# Designing a minibinder against an outer membrane beta-barrel protein

The target is an outer membrane protein with a beta-barrel domain, from Photobacterium leiognathi.

Target sequence: MKFLLIIFIALFSLQSKANTTEISLGIGVSNFKNDIEEYRHDSNRAGLVVDFNYYPIKDDLTYGEINFGVGLGFINFGKYKGSLLIEDKLVTDELKESLVTPGLGFSALLATKYEYNDTFLEVSIGTLYWSYNVDIGNDVYNSRGNSAIYSAEIGHVIYDHFSLSLSAHTSKYKKNRSSLYSINLTYYFL

The site spans the target's N-terminal segment and a largely hydrophobic face of its strands. The binder is a 66-residue miniprotein that meets it with four strands of its own.

Starting binder: RLMMMIMIFMYFDYEDDGKDVFRLIVEVYAYVYDGDDVTYHYVYIDVVIDDDDGIYVNIKIEIYSN

Folding the sequences together gives this model.
Amino acid sequence: MKFLLIIFIALFSLQSKANTTEISLGIGVSNFKNDIEEYRHDSNRAGLVVDFNYYPIKDDLTYGEINFGVGLGFINFGKYKGSLLIEDKLVTDELKESLVTPGLGFSALLATKYEYNDTFLEVSIGTLYWSYNVDIGNDVYNSRGNSAIYSAEIGHVIYDHFSLSLSAHTSKYKKNRSSLYSINLTYYFL
Amino acid sequence: RLMMMIMIFMYFDYEDDGKDVFRLIVEVYAYVYDGDDVTYHYVYIDVVIDDDDGIYVNIKIEIYSN
Repeated sequence: MKFLLIIFIALFSLQSKANTTEISLGIGVSNFKNDIEEYRHDSNRAGLVVDFNYYPIKDDLTYGEINFGVGLGFINFGKYKGSLLIEDKLVTDELKESLVTPGLGFSALLATKYEYNDTFLEVSIGTLYWSYNVDIGNDVYNSRGNSAIYSAEIGHVIYDHFSLSLSAHTSKYKKNRSSLYSINLTYYFL
Repeated sequence: RLMMMIMIFMYFDYEDDGKDVFRLIVEVYAYVYDGDDVTYHYVYIDVVIDDDDGIYVNIKIEIYSN
């Protein structure tokens, strides 16, 4: 079964200085935690994140500068793999909900970035609109949700247009948490 | 000033044999104006994640000036 989704976003002219807009790609490892004993344990998956950030507000400090902005993101935490679970147990709505965790989604974030001598630290908070497929035996149950997402990132500018960074993204739905730890490459639109 | 157009293509390939393929393509067309000077930026990101632990990344960035 194949799905194709096309999203076209047109942004009109923004009154902003150079280095206020950036795109990043992060690739890393997702960690999933839940409280179901039969399904309990860390299941690590490859995951990715693409973030667009726009920082229209800049404030110079005695040391460095602090930037305030917004981000739109796409994140794929991946899917929790567990096939030894509960195939011999009754599948209830409660069981299905207990397995749901933030998965593939789009985020809207408020971000604060501190920069000093080409080193930067960024934190952000926002909301994630996600979809998750739960596998129970031979059946697949799709769930969708909306939950808070938090991120932190530390990195260093390596060339005029580029930086490398490490980041963590985490989002919780009920008692289940998805976290992505990534290495990121960022491109700055000058 | 910055004018930007972002196009995002997402592709999910869920095979009957139980193998899943996820592909994300992001294209950004950005024009950066500095007075009368215009710099055009093109960013292309293509990522494939395969259930068999395969990750493929292709990134292309082009900058053009008048």

All structures and effects on binding described here come from computation, not from experiment. Each trial mutates the best binder so far, called the reference, and is compared with it. Target residues are labelled as such; all others belong to the binder.

## 1. Y14F and V47F

Together, Y14F and V47F are expected to reduce affinity greatly. In the reference, Y14 on strand 1 only grazes target M1, while V47 on strand 3 rests against target L25 and L48. The variant has no reliable modelled pose, so its contacts are unknown. A phenyl ring may be too large for the space valine fills, but the lost hydroxyl at position 14 could also matter.

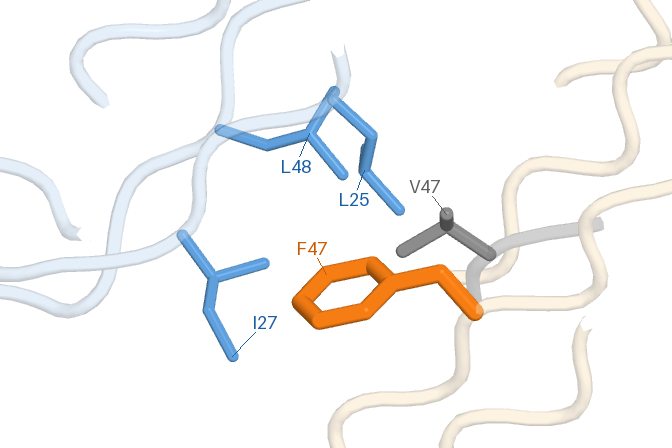
V47F beside target L25, I27 and L48, with the old side chain gray, the new one orange and target residues blue. Throughout, dashed lines are the polar contacts of just the one model drawn; a bond that most other predictions lack is treated as absent in the text.

## 2. M4Y and V28W

A large reduction in affinity is expected from M4Y with V28W. M4 on strand 1 and V28 on strand 2 both touch target F189, and V28 also meets target F52. The variant cannot be placed with confidence. Two bulky rings near the same phenylalanine may crowd the interface, though neither mutation can be singled out.

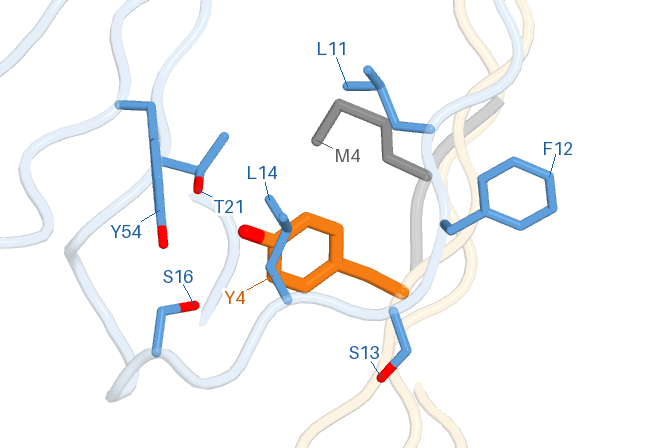
M4Y, with the variant laid onto the earlier design's pose, near target L11, F12, S13, L14 and T21.

## 3. V28H and V32E

The strand 2 pair V28H and V32E is expected to reduce affinity sharply. V28 has aromatic partners in target F52 and F189, whereas V32 just brushes target L190. No dependable pose emerges for the variant. Polar side chains pay to shed water and gain little from hydrophobic neighbours, a possible cost at either position.

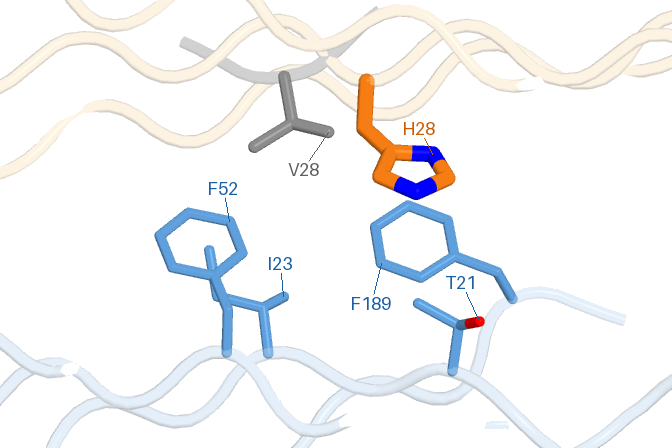
V28H, with the variant laid onto the earlier design's pose, near target T21, I23, F52 and F189.

## 4. M4I and Y14D

Combining M4I and Y14D is expected to reduce affinity. I4 keeps methionine's contact with target F189 and adds target F52. D14 exchanges a faint contact with target M1 for a faint one with target K79, and on strand 4, I63 loses target Y187. That distant loss suggests a small shift in fit, which either mutation could cause. An added hydrophobic contact does not guarantee a better design.

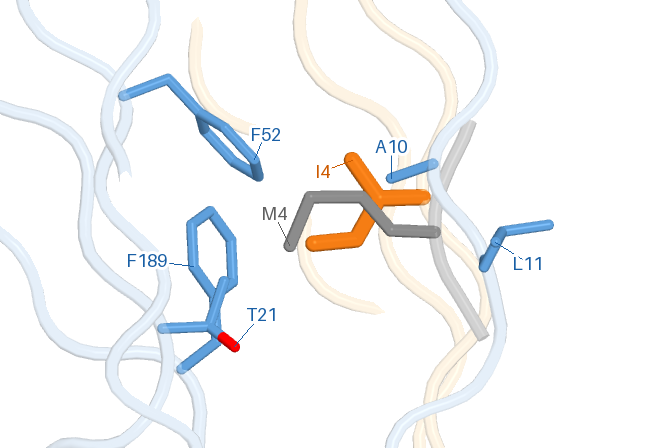
M4I among target A10, L11, T21, F52 and F189.

## 5. L24P

On its own, L24P is expected to reduce affinity severely. L24 lies on strand 2 against target F74, and the proline variant has no trustworthy pose. Proline lacks a backbone NH and restricts the chain's geometry, so it probably disturbs the strand as well as removing leucine's hydrophobic reach.

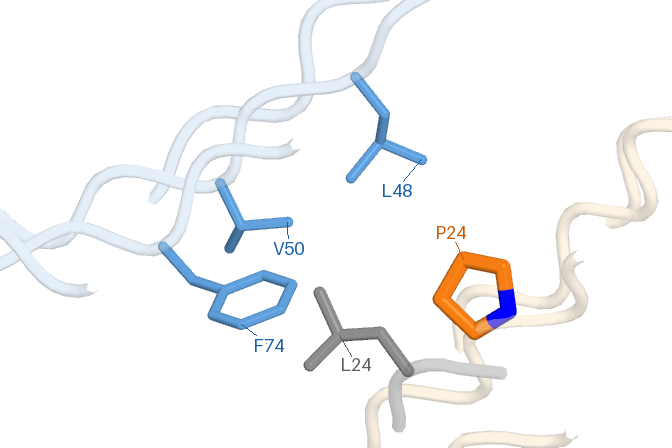
L24P near target L48, V50 and F74.

## 6. V47N

Reduced affinity is expected for V47N. Valine touches target L25 and L48, but asparagine keeps only L48. Elsewhere, I8 gains target F52, F12 gains target F74 and H41 adds a hydrogen bond to the backbone of target F189, while L2 loses target T21. These gains evidently do not compensate. The likely problem is a polar amide between two leucines, where valine offers a matching nonpolar surface.

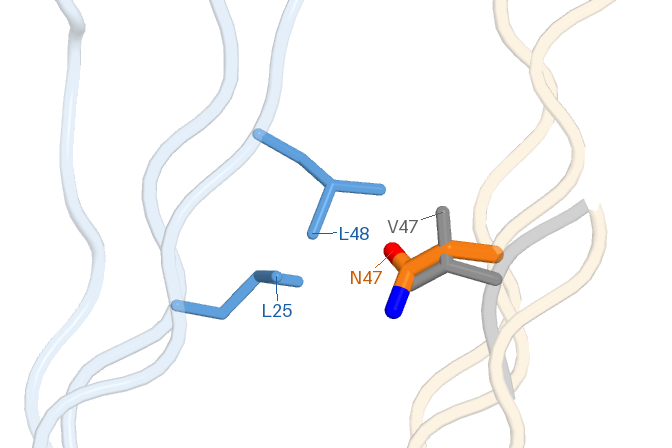
V47N beside target L25 and L48.

## 7. L24E and V28T

L24E with V28T is expected to reduce affinity. Where leucine sits firmly against target F74, glutamate only skims target L48, V50 and F74. T28 keeps target F189 but loses target F52. L2 also leaves target T21, gaining contacts with target S13 and L190 and a backbone hydrogen bond to that serine. Both mutations bring polarity to a hydrophobic surface, and either or both may be responsible.

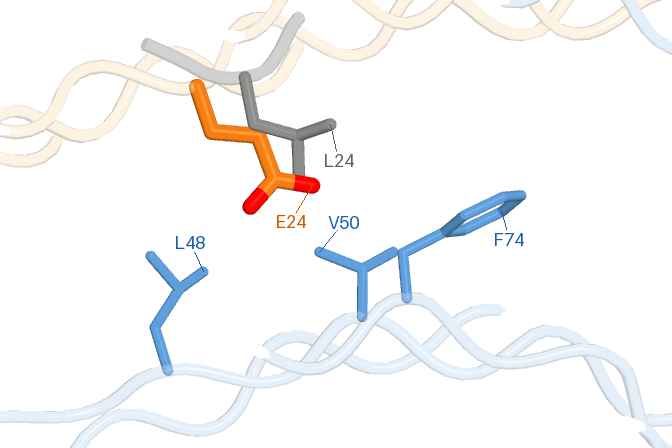
L24E near target L48, V50 and F74.

## 8. I49F

The strand 3 mutation I49F is expected to reduce affinity. Isoleucine covers target G47 and L48, and phenylalanine keeps both while adding target A46. The contacts do not explain the loss. Perhaps the rigid ring fits less comfortably than isoleucine, whose beta-branched shape also suits a strand.

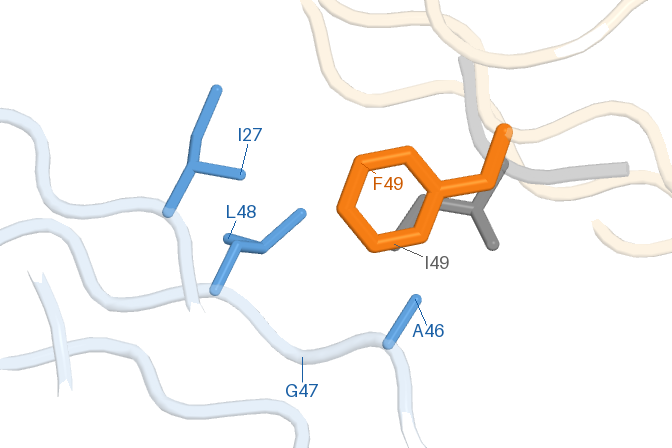
I49F beside target I27, A46, G47 and L48.

## 9. M7F

With M7F, affinity is expected to stay about the same. M7 on strand 1 lightly touches target I7 and F8. Phenylalanine makes firmer contact with target F8, and V47 gains target I27. The position seems to tolerate either hydrophobic side chain, but the added contact brings no clear benefit. The starting binder remains the reference.

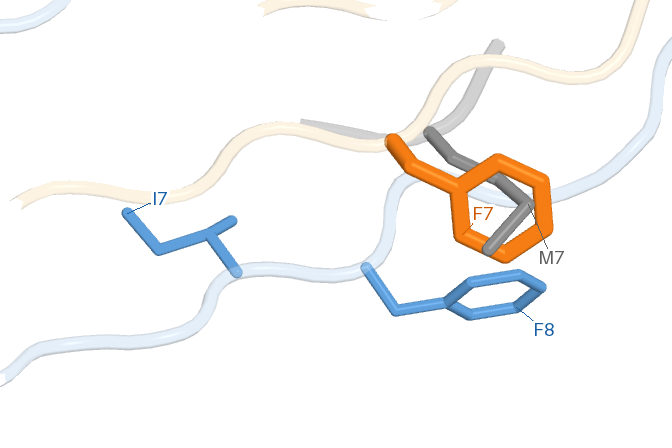
M7F next to target I7 and F8.

## 10. H41Y and I45V

Affinity is expected to be greatly reduced by H41Y and I45V, both on strand 3. H41 lies against target F189 and hydrogen bonds to target Y187 and the backbone of target L190. I45 meets target I23 and L25. The variant's placement is too uncertain to interpret. Tyrosine may be unable to reproduce histidine's bonding geometry, and the shorter valine may leave a gap, but the trial cannot separate these effects.

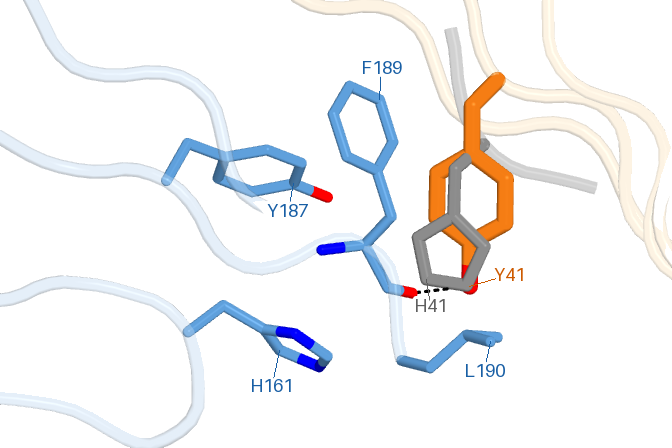
H41Y near target H161, Y187, F189 and L190.

## 11. A30E

For A30E, the expectation is a steep reduction in affinity. A30 on strand 2 sets its methyl group against target F189, and the variant yields no credible pose. Glutamate is both longer and charged, so crowding or the burial of a carboxylate beside the ring could account for the result.

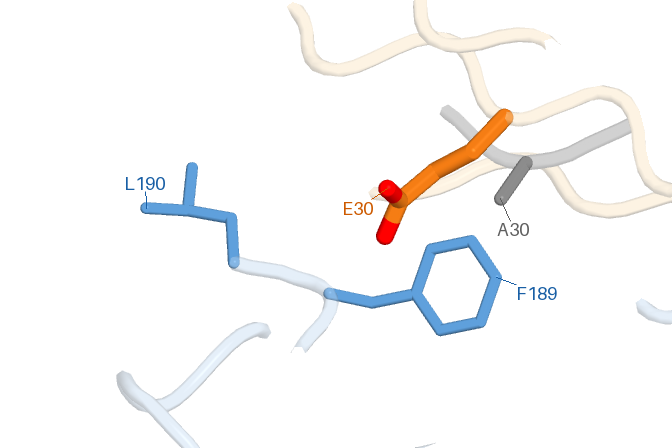
A30E near target F189 and L190.

## 12. F12Y

F12Y is expected to enhance affinity. On strand 1, phenylalanine touches target L104, whereas tyrosine lies against target F3 and forms a backbone hydrogen bond with it. D20 also gains a contact with target K81. The new hydrogen bond involves main-chain atoms, so the added hydroxyl may act indirectly, favoring an arrangement that pairs strand 1 with the target's N-terminal segment. This variant becomes the reference.

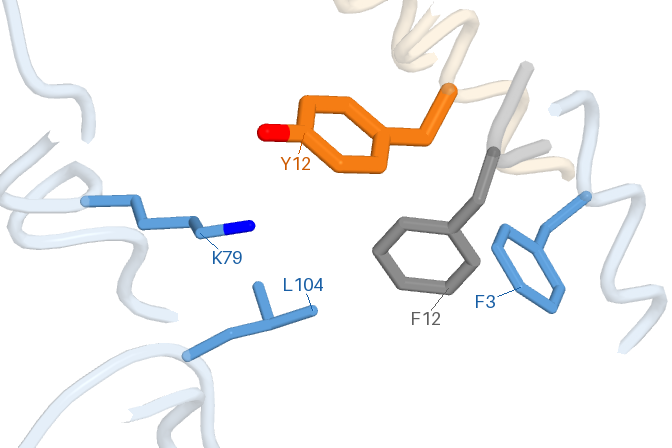
F12Y with target F3, K79 and L104.

## 13. V43I

Adding V43I is expected to reduce affinity. In the new reference, V43 on strand 3 touches target Y187 and F189, and isoleucine keeps both. However, H41 loses its hydrogen bond to the backbone of target L190, and D20 loses target K81. The extra methylene may nudge the strand enough to disturb the neighbouring histidine.

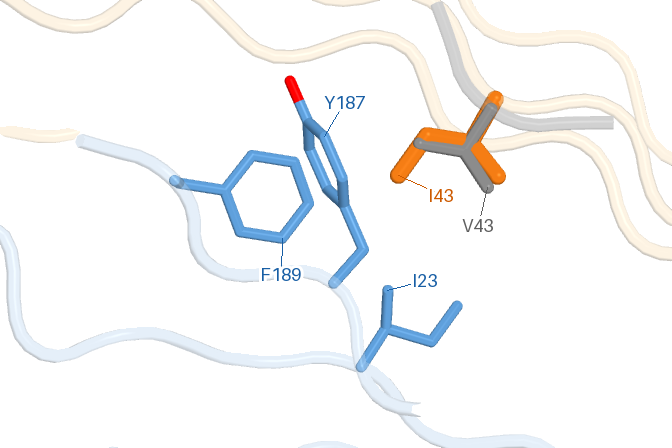
V43I beside target I23, Y187 and F189.

## 14. L24Q

The mutation L24Q is expected to reduce affinity. Leucine touches target L48 and F74 in this reference, and so does glutamine, although D20 loses target K81. Keeping the same neighbours is apparently not enough when an amide replaces hydrocarbon. Along with the proline and glutamate variants, this suggests that position 24 needs a nonpolar side chain on a regular strand backbone.

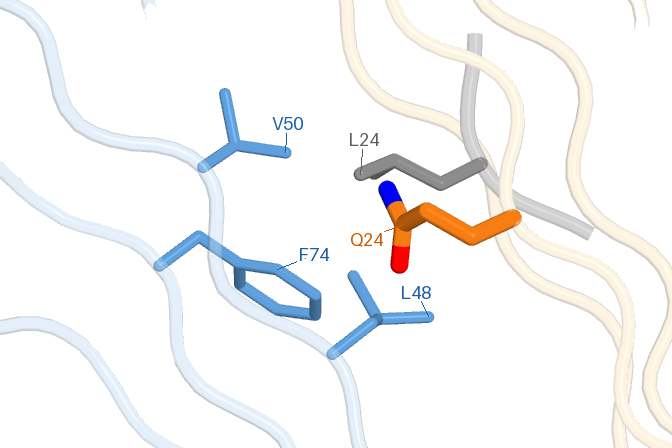
L24Q near target L48, V50 and F74.

## 15. L2M and Y11F

Enhanced affinity is expected from the strand 1 pair L2M and Y11F. M2 retains leucine's backbone hydrogen bond to target L14 and its contacts with target L14 and T21, and also reaches target F189. Position 11 moves from target K2 to target L5. Meanwhile, I6 loses target I9 and D20 loses target K81.

Methionine's longer reach and phenylalanine's more hydrophobic ring could both help, so neither takes the credit alone. Both mutations join F12Y in the reference.

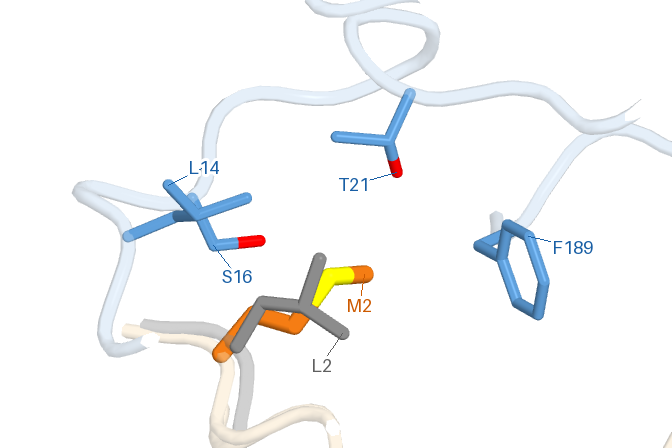
L2M among target L14, S16, T21 and F189.

## 16. I8M

I8M is expected to enhance affinity. Both residues form a backbone hydrogen bond from strand 1 to target F8, and both touch target F74. Methionine gives up side-chain contact with target F8 and reaches target F106 instead. Its flexible, unbranched chain probably settles more easily among the aromatic rings of this face. The mutation is kept.

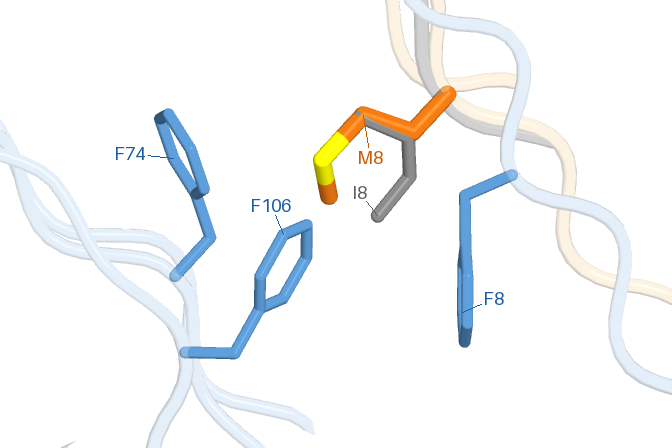
I8M with target F8, F74 and F106.

## The best design

The best design comes from trial 16 and carries L2M, I8M, Y11F and F12Y, all on strand 1. It has a confidently modelled interface and is expected to bind far more strongly than the starting binder.

Final binder: RMMMMIMMFMFYDYEDDGKDVFRLIVEVYAYVYDGDDVTYHYVYIDVVIDDDDGIYVNIKIEIYSN

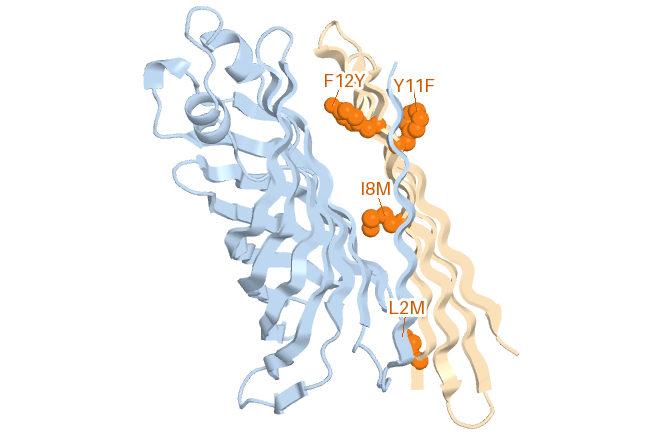
The whole final complex, with the target pale blue, the binder pale orange and side chains that differ from the start as orange spheres.

## What this target wants from a binder

The predictions favor a strand running antiparallel to the target's N-terminal segment. In the final model, M2, M4, M6's counterpart I6, M8 and F11 form backbone hydrogen bonds with target L14, F12, A10, F8 and L4, respectively. Flexible hydrophobic side chains suit this strand, with methionine at 8 and the combination of methionine at 2 and phenylalanine at 11. Tyrosine is favored at 12, although its contact with target F3 does not persist in the final model.

The other strands cover the target's hydrophobic face. F22 and L24 meet target F74, I45, V47 and I49 span the patch around target L25 and L48, and I61 and I63 lie against target Y187. Around target F189, the predictions favor keeping compact side chains at V28, A30 and V43, along with the hydrogen-bonding H41. The evidence for 28, 41 and 45 comes only from paired mutations, and positions 22, 61 and 63 are untested.

The changes to avoid are proline at 24, polar side chains at 24 and 47, glutamate at 30, and added bulk at 43 and 49. A close nonpolar fit that preserves the backbone pairing appears to matter more than simply touching more of the target.